# Mutations in an antibody Fv designed against GrpE

The target was protein GrpE from the Bacteroidota/Chlorobiota group.

Target sequence: MTEREIPISDEKEEGMSEEQVKPEERSEHHEELAGVEHHVVEGVDHDAVVEMLEKRIQELEGENETLRDQRLRAIADLDNTRRRAEQDVMTTVQYANEGLLKKLLPIVDDFERSVESATEEQGTDPFVKGVAMIRSKLAKLLEEEGVERIEAVGQPFDVELHEAMMRQPSDKPEDIILTELEPGYTYKGKVIRHAKVIVSAGE

Starting Fv, with heavy (HC) and light (LC) chains each numbered sequentially: VH: EVQLQQSGADLVKPGASVKLSCTASGFLFFLYDIHWVKQRPEQGLEWIGRIRGESLIAKYDPKFQGKATITTDTSSNTAYLQLSSLTSEDTAVYYCASAHRKTPGIMDYWGQGTSVTVSS VL: DIQMTQSPASLSASVGETVTITCRASGNISHRLAWYQQKQGKSPQLLVYSASVLADGVPSRFSGSGSGTQYSLKINSLQPEDFGSYYCQHSYSLPYTFGGGTKLEIK

This is the structural model for those sequences.
Amino acid sequence: MTEREIPISDEKEEGMSEEQVKPEERSEHHEELAGVEHHVVEGVDHDAVVEMLEKRIQELEGENETLRDQRLRAIADLDNTRRRAEQDVMTTVQYANEGLLKKLLPIVDDFERSVESATEEQGTDPFVKGVAMIRSKLAKLLEEEGVERIEAVGQPFDVELHEAMMRQPSDKPEDIILTELEPGYTYKGKVIRHAKVIVSAGE
Amino acid sequence: EVQLQQSGADLVKPGASVKLSCTASGFLFFLYDIHWVKQRPEQGLEWIGRIRGESLIAKYDPKFQGKATITTDTSSNTAYLQLSSLTSEDTAVYYCASAHRKTPGIMDYWGQGTSVTVSS
Amino acid sequence: DIQMTQSPASLSASVGETVTITCRASGNISHRLAWYQQKQGKSPQLLVYSASVLADGVPSRFSGSGSGTQYSLKINSLQPEDFGSYYCQHSYSLPYTFGGGTKLEIK
């Protein structure tokens, strides 16, 4: 193609901003910044240039689609990560006190043990009454926070709630809990300590 | 020996309130829950609610929320049932019963009952 | 809320007979069922707890059984002192509820 850019009145045309210019008879492709690139180079195959540019367009379209796919995957991954993080935060807030409550349970056990050893006469002493009021405040706090005692005596054994320390022959059906050795507790429905029990072996 | 002694019979006017008492002896009050149970003439038993001696938290059947209030005086080992805005439907015998905290809801000791009559 | 359906509502029987009273829960109550006896003009008394455990002092002619939603009280060799009303009660979740009762009368 012996294409002259003279018919195009835009002499301030920016060319293909590269080092070499490559030449035509239809709507095409010129620049003024590199004076060498404004002249027609004899022997340049216009069909080869067009083919090269079409190949480059196809490459760029492929790269664009790849990047779009990567962007969509990244957006999906971000959304999944955000959703998981929000769920984790909600769970953490809901159960934030679990560790402290677990450490408190041995103290609760000690209070229960002391109460079970007290007599009605001891219960009239003002000092003992004062201690009982403190215990009531602790018991109220635990109940309001969602700490509940696991029911054990008389119930069927459940591995999710109870820990069997021994099996003992009895007149009760097999796997009925006979004795609570150590109380268990739930916190907002989650087991934070299993009840330690003796279960019936039947007979 | 475990005993639950209830207050005497009461005759009250519609729209009034009444406060029934239940005094425990023979056990440490805070080891037990005190339950209140209603029995209308020639009818069955109806659970009103309970107060936990350990935590002092009361819980109610939704049907009795706003009607019944359960309180306690730990110094006298006494639980109370207050009934407000009385109607003829509140005419009944009211029982208190105790349940050990290790076996909640198993009412092993019962008071003698208090008759409440609501008459116009 | 869990409802208790007790049957029969009334039952006539002779001394020496064996009777069975049934109680159905509207949901699983996991053996958290008690039976009470109420004689005329008296307070209820606990007979059975945890579905099958006899309360202290209750004669061995009484027995409780069942699981899930279906429970029964059986009285072998009825005695004169056994006549009265019987109630089941669940303690699985709040509110607790009683069955409608069974009046056991001498034939």

All structures and outcomes described here were computed predictions, and none was measured in a laboratory.

## HC Phe30→Thr

HC Phe30→Thr was predicted to be tolerated, performing about as well as the starting design. The phenylalanine in CDR-H1 had rested against target Val115 and Ala132, whereas threonine only grazed these residues and Ser136. The aromatic ring therefore seemed dispensable. The starting design remained the parent sequence, the best design so far and the basis for the next mutant.

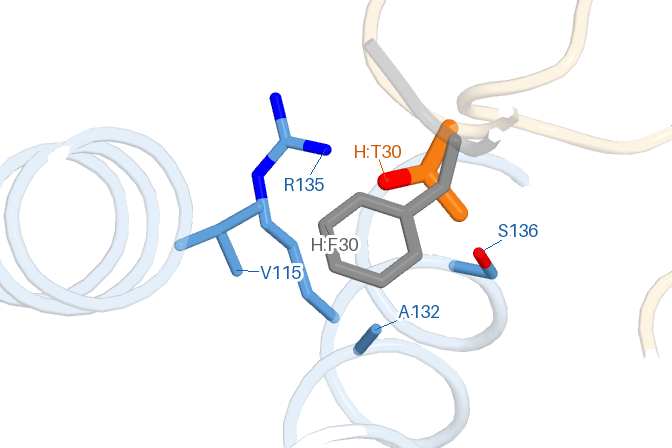
HC Phe30→Thr near target Val115, Ala132, Arg135 and Ser136, with the old side chain gray, the new one orange and target residues blue. Dashes in these pictures mark polar contacts in a single prediction; the description keeps to bonds found in a majority of the models.

## HC Phe30→Leu/HC Leu56→Glu

Predicted binding was essentially unchanged by HC Phe30→Leu/HC Leu56→Glu. Leucine at position 30 kept the contact with target Ala132 but not Val115. In CDR-H2, HC Leu56 had made no consistent contact, and glutamate merely brushed target Ser136, suggesting a peripheral position. Neither mutation was retained.

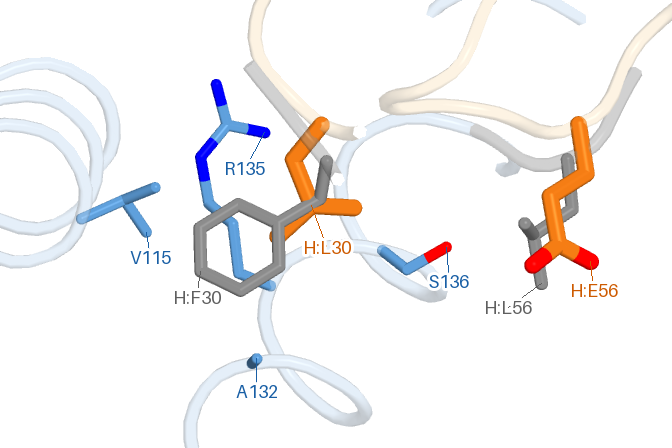
HC Phe30→Leu/HC Leu56→Glu with target Val115, Ala132, Arg135 and Ser136.

## HC Thr103→Ser

The HC Thr103→Ser mutant was a better predicted binder. The CDR-H3 threonine had no lasting contact with GrpE, but serine lay against target Val153. Neighboring HC Lys102 also gained packing and a backbone-to-backbone hydrogen bond with Val153. Removing the threonine methyl group may have let the two loops fit more closely, apparently outweighing a new approach of HC Glu54 to the like-charged target Glu112. This mutant became the parent sequence.

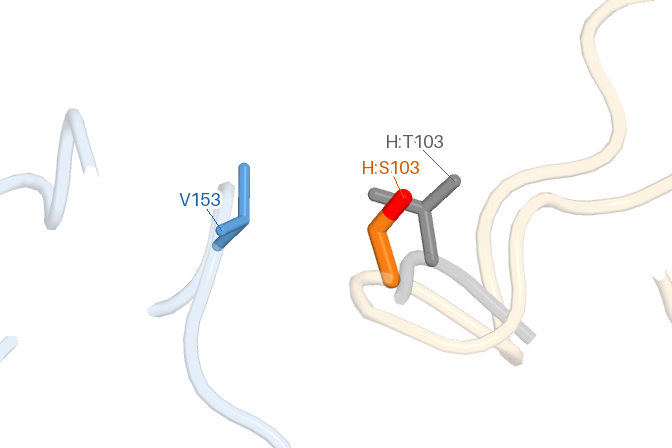
HC Thr103→Ser beside target Val153.

## HC Pro104→Asp/LC Leu54→Tyr

HC Pro104→Asp/LC Leu54→Tyr gave a poorer predicted binder and was dropped. Aspartate contacted target Glu151 as proline had, but placed one negative charge beside another. LC position 54 only skimmed target Lys172 with either side chain. Elsewhere, LC Asp56 lost its salt bridge to Lys172, while HC Lys59 gained one to target Glu148. Repulsion was a plausible cause, although the two mutations were not separated.

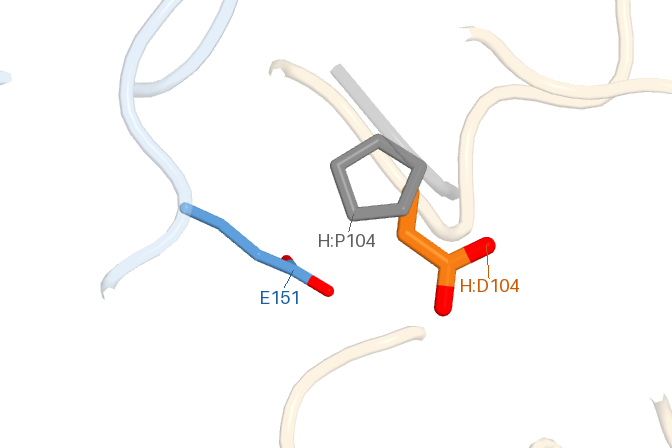
HC Pro104→Asp beside target Glu151.

## HC Glu54→Tyr/HC Ser103→Ile

The HC Glu54→Tyr/HC Ser103→Ile mutant was expected to be a much weaker binder, and the parent sequence was kept. The mutant could not be placed reliably on GrpE, so its contacts were unknown. In the parent, HC Glu54 had formed a salt bridge with target Arg135, a backbone hydrogen bond involving Ser136, and packing with Arg135 and Ala139. Tyrosine removed the charge, while isoleucine added branched bulk where HC Ser103 had met target Val153. Either could have contributed.

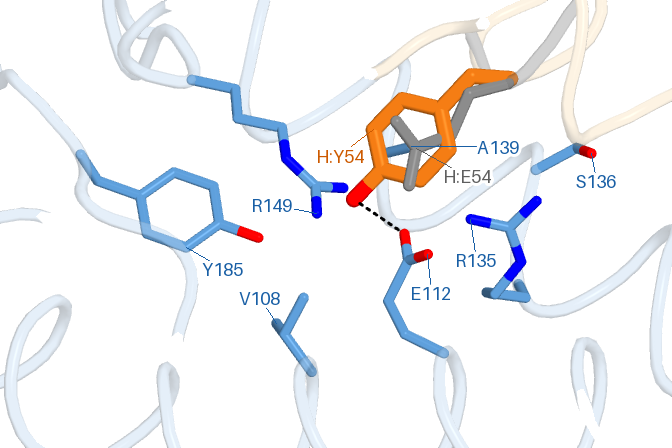
HC Glu54→Tyr among target residues including Glu112, Arg135, Ser136 and Ala139.

## HC Glu54→Tyr

On its own, HC Glu54→Tyr was predicted to be severely damaging, and it was not adopted. Tyrosine still lay against target Arg135 and Ala139, but the salt bridge and the hydrogen bond to Ser136 disappeared. Neither relief from the nearby target Glu112 charge nor a new salt bridge between HC Arg52 and target Glu143 compensated. Packing alone thus appeared insufficient here, and this mutation could account for much of the preceding mutant's decline.

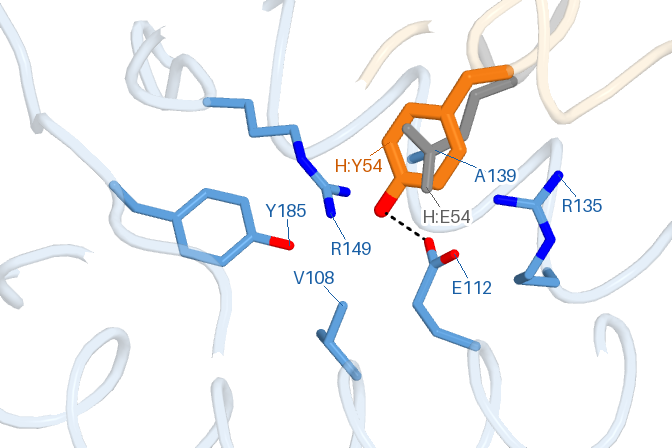
HC Glu54→Tyr with target Val108, Glu112, Arg135, Ala139, Arg149 and Tyr185.

## LC Arg32→Asp/LC Ser91→Gly

A far poorer predicted binder resulted from LC Arg32→Asp/LC Ser91→Gly, which was discarded. No dependable binding arrangement emerged. The CDR-L1 arginine had formed a salt bridge with target Glu151, which the CDR-L3 serine touched only lightly. Reversing the charge would be expected to turn attraction into repulsion, although added loop flexibility from glycine could also have mattered.

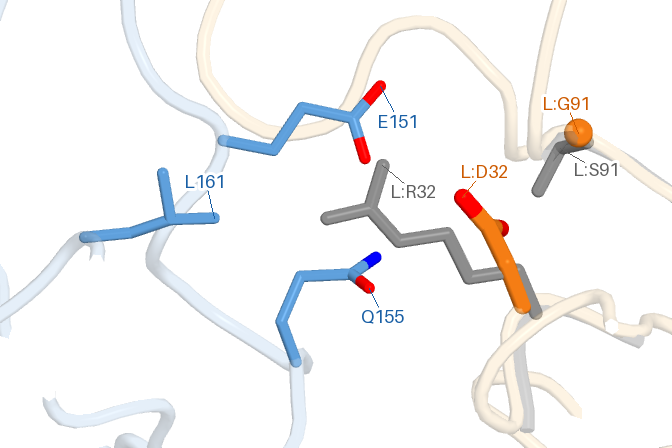
LC Arg32→Asp/LC Ser91→Gly near target Glu151, Gln155 and Leu161.

## HC Glu54→Gln/HC Ser55→Pro

HC Glu54→Gln/HC Ser55→Pro was expected to make a much weaker binder and was set aside. Its position on the target was uncertain. Glutamine resembles glutamate in size but cannot form the salt bridge with target Arg135. HC Ser55 had sat against target Ala139 and Lys140 and hydrogen-bonded to Glu143, whereas proline lacks the hydroxyl and constrains the backbone. The result was consistent with a need for charge at position 54, but did not isolate it.

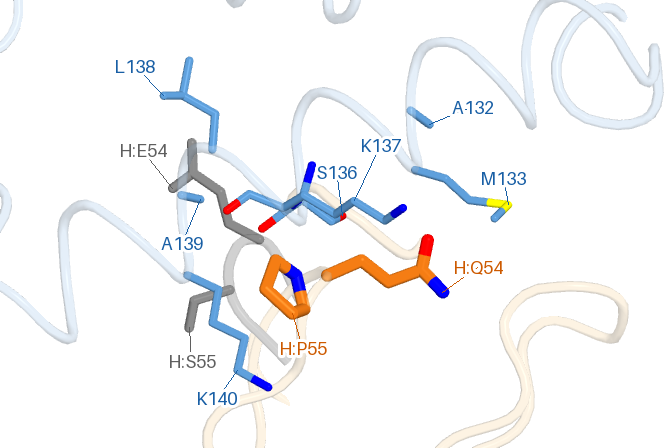
HC Glu54→Gln/HC Ser55→Pro, overlaid on the parent's pose, near target residues including Ser136, Ala139 and Lys140.

## HC Ile57→Lys/LC Arg32→Tyr

The combination HC Ile57→Lys/LC Arg32→Tyr was predicted to be highly damaging, leaving the parent sequence in place. No convincing complex was obtained. HC Ile57 had leaned on target Lys140 and Glu143, and lysine might have fitted less well or been repelled by Lys140. Tyrosine at LC position 32, like aspartate before it, could not preserve the salt bridge to target Glu151. The share of each mutation remained unresolved.

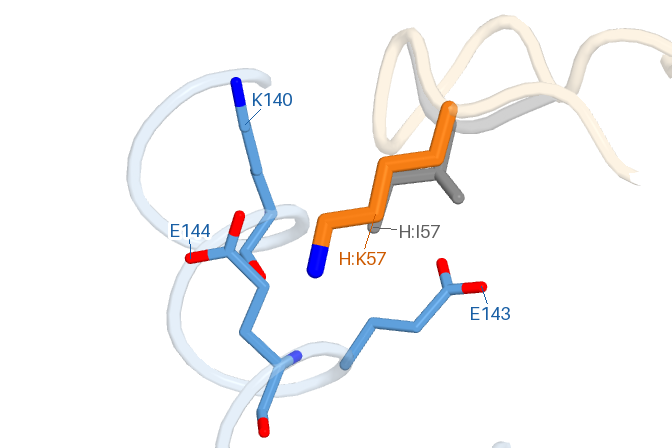
HC Ile57→Lys, overlaid on the parent's pose, with target Lys140, Glu143 and Glu144.

## HC Leu31→Gln/HC Pro104→Arg

The HC Leu31→Gln/HC Pro104→Arg mutant was expected to be a stronger binder. Position 31 made only a glancing contact with target Glu116 before and after. Arginine at position 104 kept the packing against target Glu151 and brought positive charge to an acidic area, though without a salt bridge of its own. HC Arg52 gained packing with target Glu143 and salt bridges to Glu143 and Glu148. Better charge complementarity may explain the gain, which could not be assigned to either mutation alone. Both entered the parent sequence.

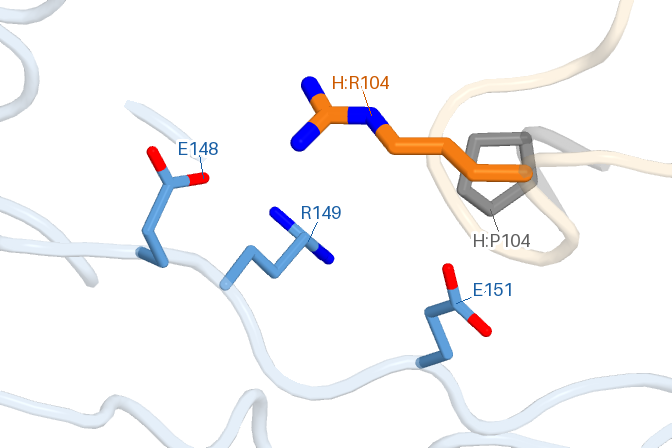
HC Pro104→Arg with target Glu148, Arg149 and Glu151.

## LC Tyr49→Ser/LC Val53→Trp

With LC Tyr49→Ser/LC Val53→Trp, the Fv was a far poorer predicted binder, and neither mutation was kept. The framework tyrosine had rested on target Gly154, but serine lost that contact. In CDR-L2, valine had fitted against target Pro173 and Ile176, whereas tryptophan met Val153, Gly154 and Lys172. HC Lys102 and HC Ser103 lost their hold on target Val153, suggesting that the large ring displaced CDR-H3. New CDR-H1 contacts with target Val115, Thr119 and Glu120 did not offset the losses.

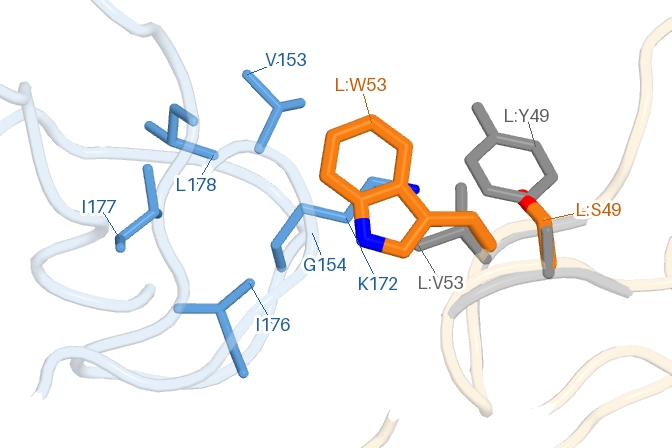
LC Tyr49→Ser/LC Val53→Trp, with the parent overlaid on the new pose, near target residues including Val153, Gly154, Lys172 and Ile176.

## HC Ser55→Lys/LC Ser50→Glu

HC Ser55→Lys/LC Ser50→Glu was predicted to be very damaging and was not carried forward. The mutant had no well-defined placement on GrpE. Both serines had made hydrogen bonds, HC Ser55 to target Glu143 and LC Ser50 to the backbone of target Gly154. Long, charged side chains may have been too large for these close contacts, and lysine would also have approached target Lys140. Either mutation might have been responsible.

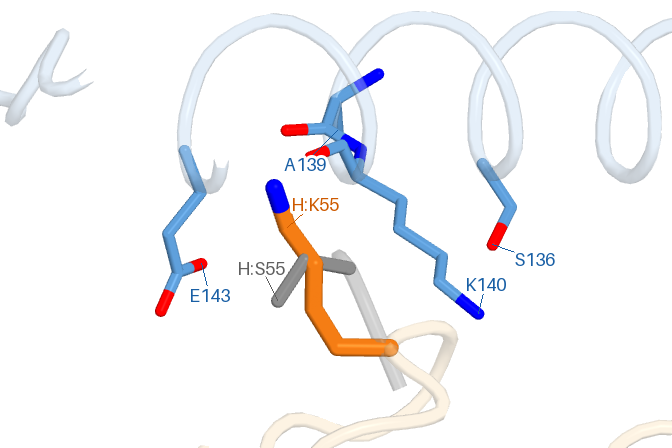
HC Ser55→Lys, overlaid on the parent's pose, with target Ser136, Ala139, Lys140 and Glu143.

## HC Ile106→Gly

HC Ile106→Gly produced a much poorer predicted binder, so isoleucine was retained. It had been only marginally in contact with target Val153, Gly154 and Gln155, and glycine made no regular contact. However, HC Lys102 lost its backbone hydrogen bond and packing with Val153, and LC Val53 lost contact with target Pro173. Gains included a hydrogen bond from HC Ser103 to the Val153 backbone and a salt bridge from HC Lys102 to target Glu112. The size of the decline suggested that isoleucine supported the shape of CDR-H3.

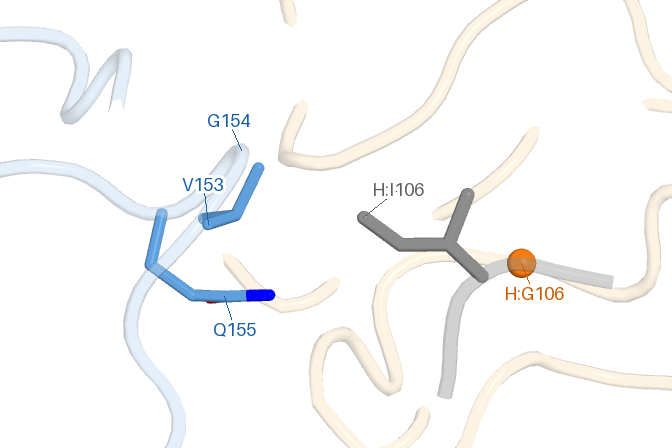
HC Ile106→Gly near target Val153, Gly154 and Gln155.

## HC Arg104→Tyr/LC Tyr49→Phe

A much weaker binder was expected from HC Arg104→Tyr/LC Tyr49→Phe, and the parent sequence stood. Both positions kept their packing, against target Glu151 and Gly154 respectively, so direct contacts explained little. Elsewhere, HC Arg52 lost its salt bridge to target Glu148 and its packing with Glu143, while HC Lys102 exchanged packing against target Val153 for Arg149. Removal of either the positive charge or the LC tyrosine hydroxyl may have unsettled the interface.

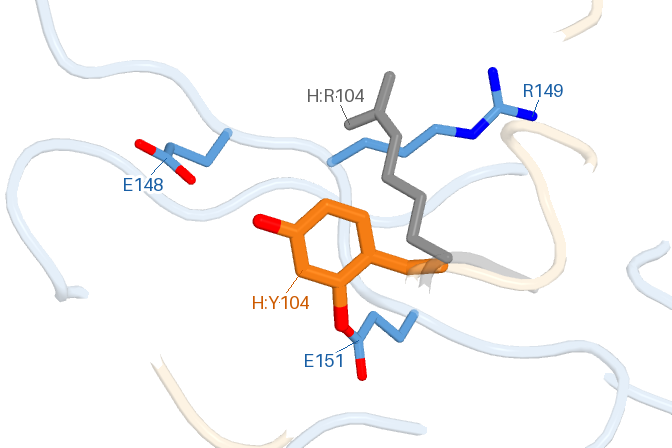
HC Arg104→Tyr with target Glu148, Arg149 and Glu151.

## HC Arg101→Ile/LC Tyr96→Trp

HC Arg101→Ile/LC Tyr96→Trp was predicted to be advantageous, and this mutant became the parent sequence. The arginine had formed salt bridges with target Glu112 and Glu116 but also lay near the positive Arg135 and Arg149. Isoleucine gave up both attraction and repulsion and settled against Arg149. HC Lys102 no longer sat close to that charge, HC Arg104 lost its packing with target Glu151, and HC Phe30 shifted from target Val115 to Ala132. Reduced repulsion was a plausible explanation. LC position 96 made no sustained target contact with either ring, but an indirect contribution could not be excluded.

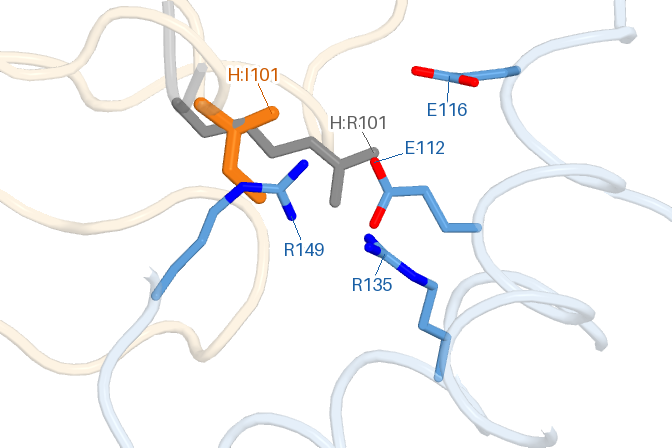
HC Arg101→Ile among target Glu112, Glu116, Arg135 and Arg149.

## HC Ile57→Gly

The HC Ile57→Gly mutant was expected to be a far weaker binder and was not retained. Glycine lost the packing against target Lys140 and Glu143, and HC Arg52 also stopped packing against Glu143. New CDR-H1 contacts with target Val115 and Glu116 did not make up for this. Isoleucine probably supplied a useful nonpolar surface against the hydrocarbon portions of Lys140 and Glu143.

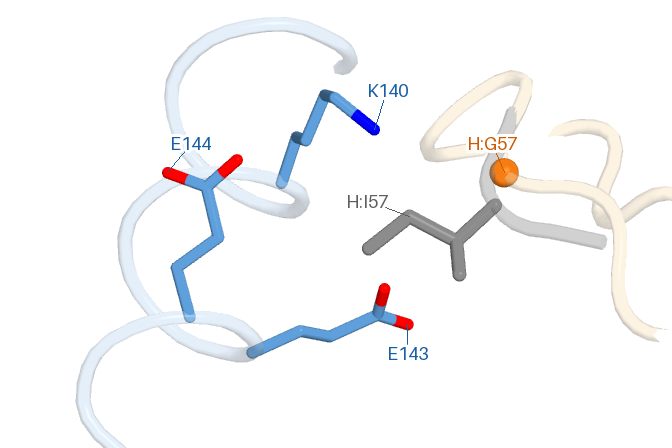
HC Ile57→Gly with target Lys140, Glu143 and Glu144.

## Final design and preferences of the GrpE surface

The best design carried HC Leu31→Gln/HC Arg101→Ile/HC Thr103→Ser/HC Pro104→Arg/LC Tyr96→Trp. It was a far better predicted binder than the starting Fv, with a confidently modelled interface.

Final sequence: VH: EVQLQQSGADLVKPGASVKLSCTASGFLFFQYDIHWVKQRPEQGLEWIGRIRGESLIAKYDPKFQGKATITTDTSSNTAYLQLSSLTSEDTAVYYCASAHIKSRGIMDYWGQGTSVTVSS VL: DIQMTQSPASLSASVGETVTITCRASGNISHRLAWYQQKQGKSPQLLVYSASVLADGVPSRFSGSGSGTQYSLKINSLQPEDFGSYYCQHSYSLPWTFGGGTKLEIK

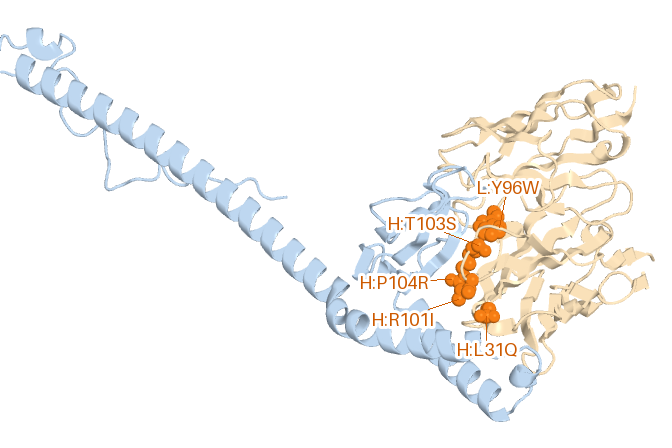
The final complex, with GrpE pale blue, the Fv pale orange and side chains that differ from the start as orange spheres.

Along the target helix from Arg135 to Glu143, the predictions favored an acidic HC Glu54 facing Arg135, a small polar HC Ser55, and a nonpolar HC Ile57 against Lys140 and Glu143. Nearby acidic groups were met by positive side chains, with HC Arg52 bridging target Glu143 and Glu148, and LC Arg32 bridging Glu151. Arginine was also favored at HC position 104, whereas a neutral HC Ile101 suited the mixed charges around target Arg149, although both were introduced in paired mutations.

At the target loop containing Val153 and Gly154, the predictions favored a close fit from the HC Lys102 backbone, a small HC Ser103, LC Tyr49 and LC Ser50. HC Ile106 appeared to support this fit, with a compact LC Val53 alongside. HC position 30 was more permissive.

The clearest changes to avoid were tyrosine at HC position 54 and glycine at HC positions 57 or 106. Paired mutations also argued against negative charge near target Glu151, loss of LC Arg32, replacement of HC Ser55, and a bulky ring at LC position 53.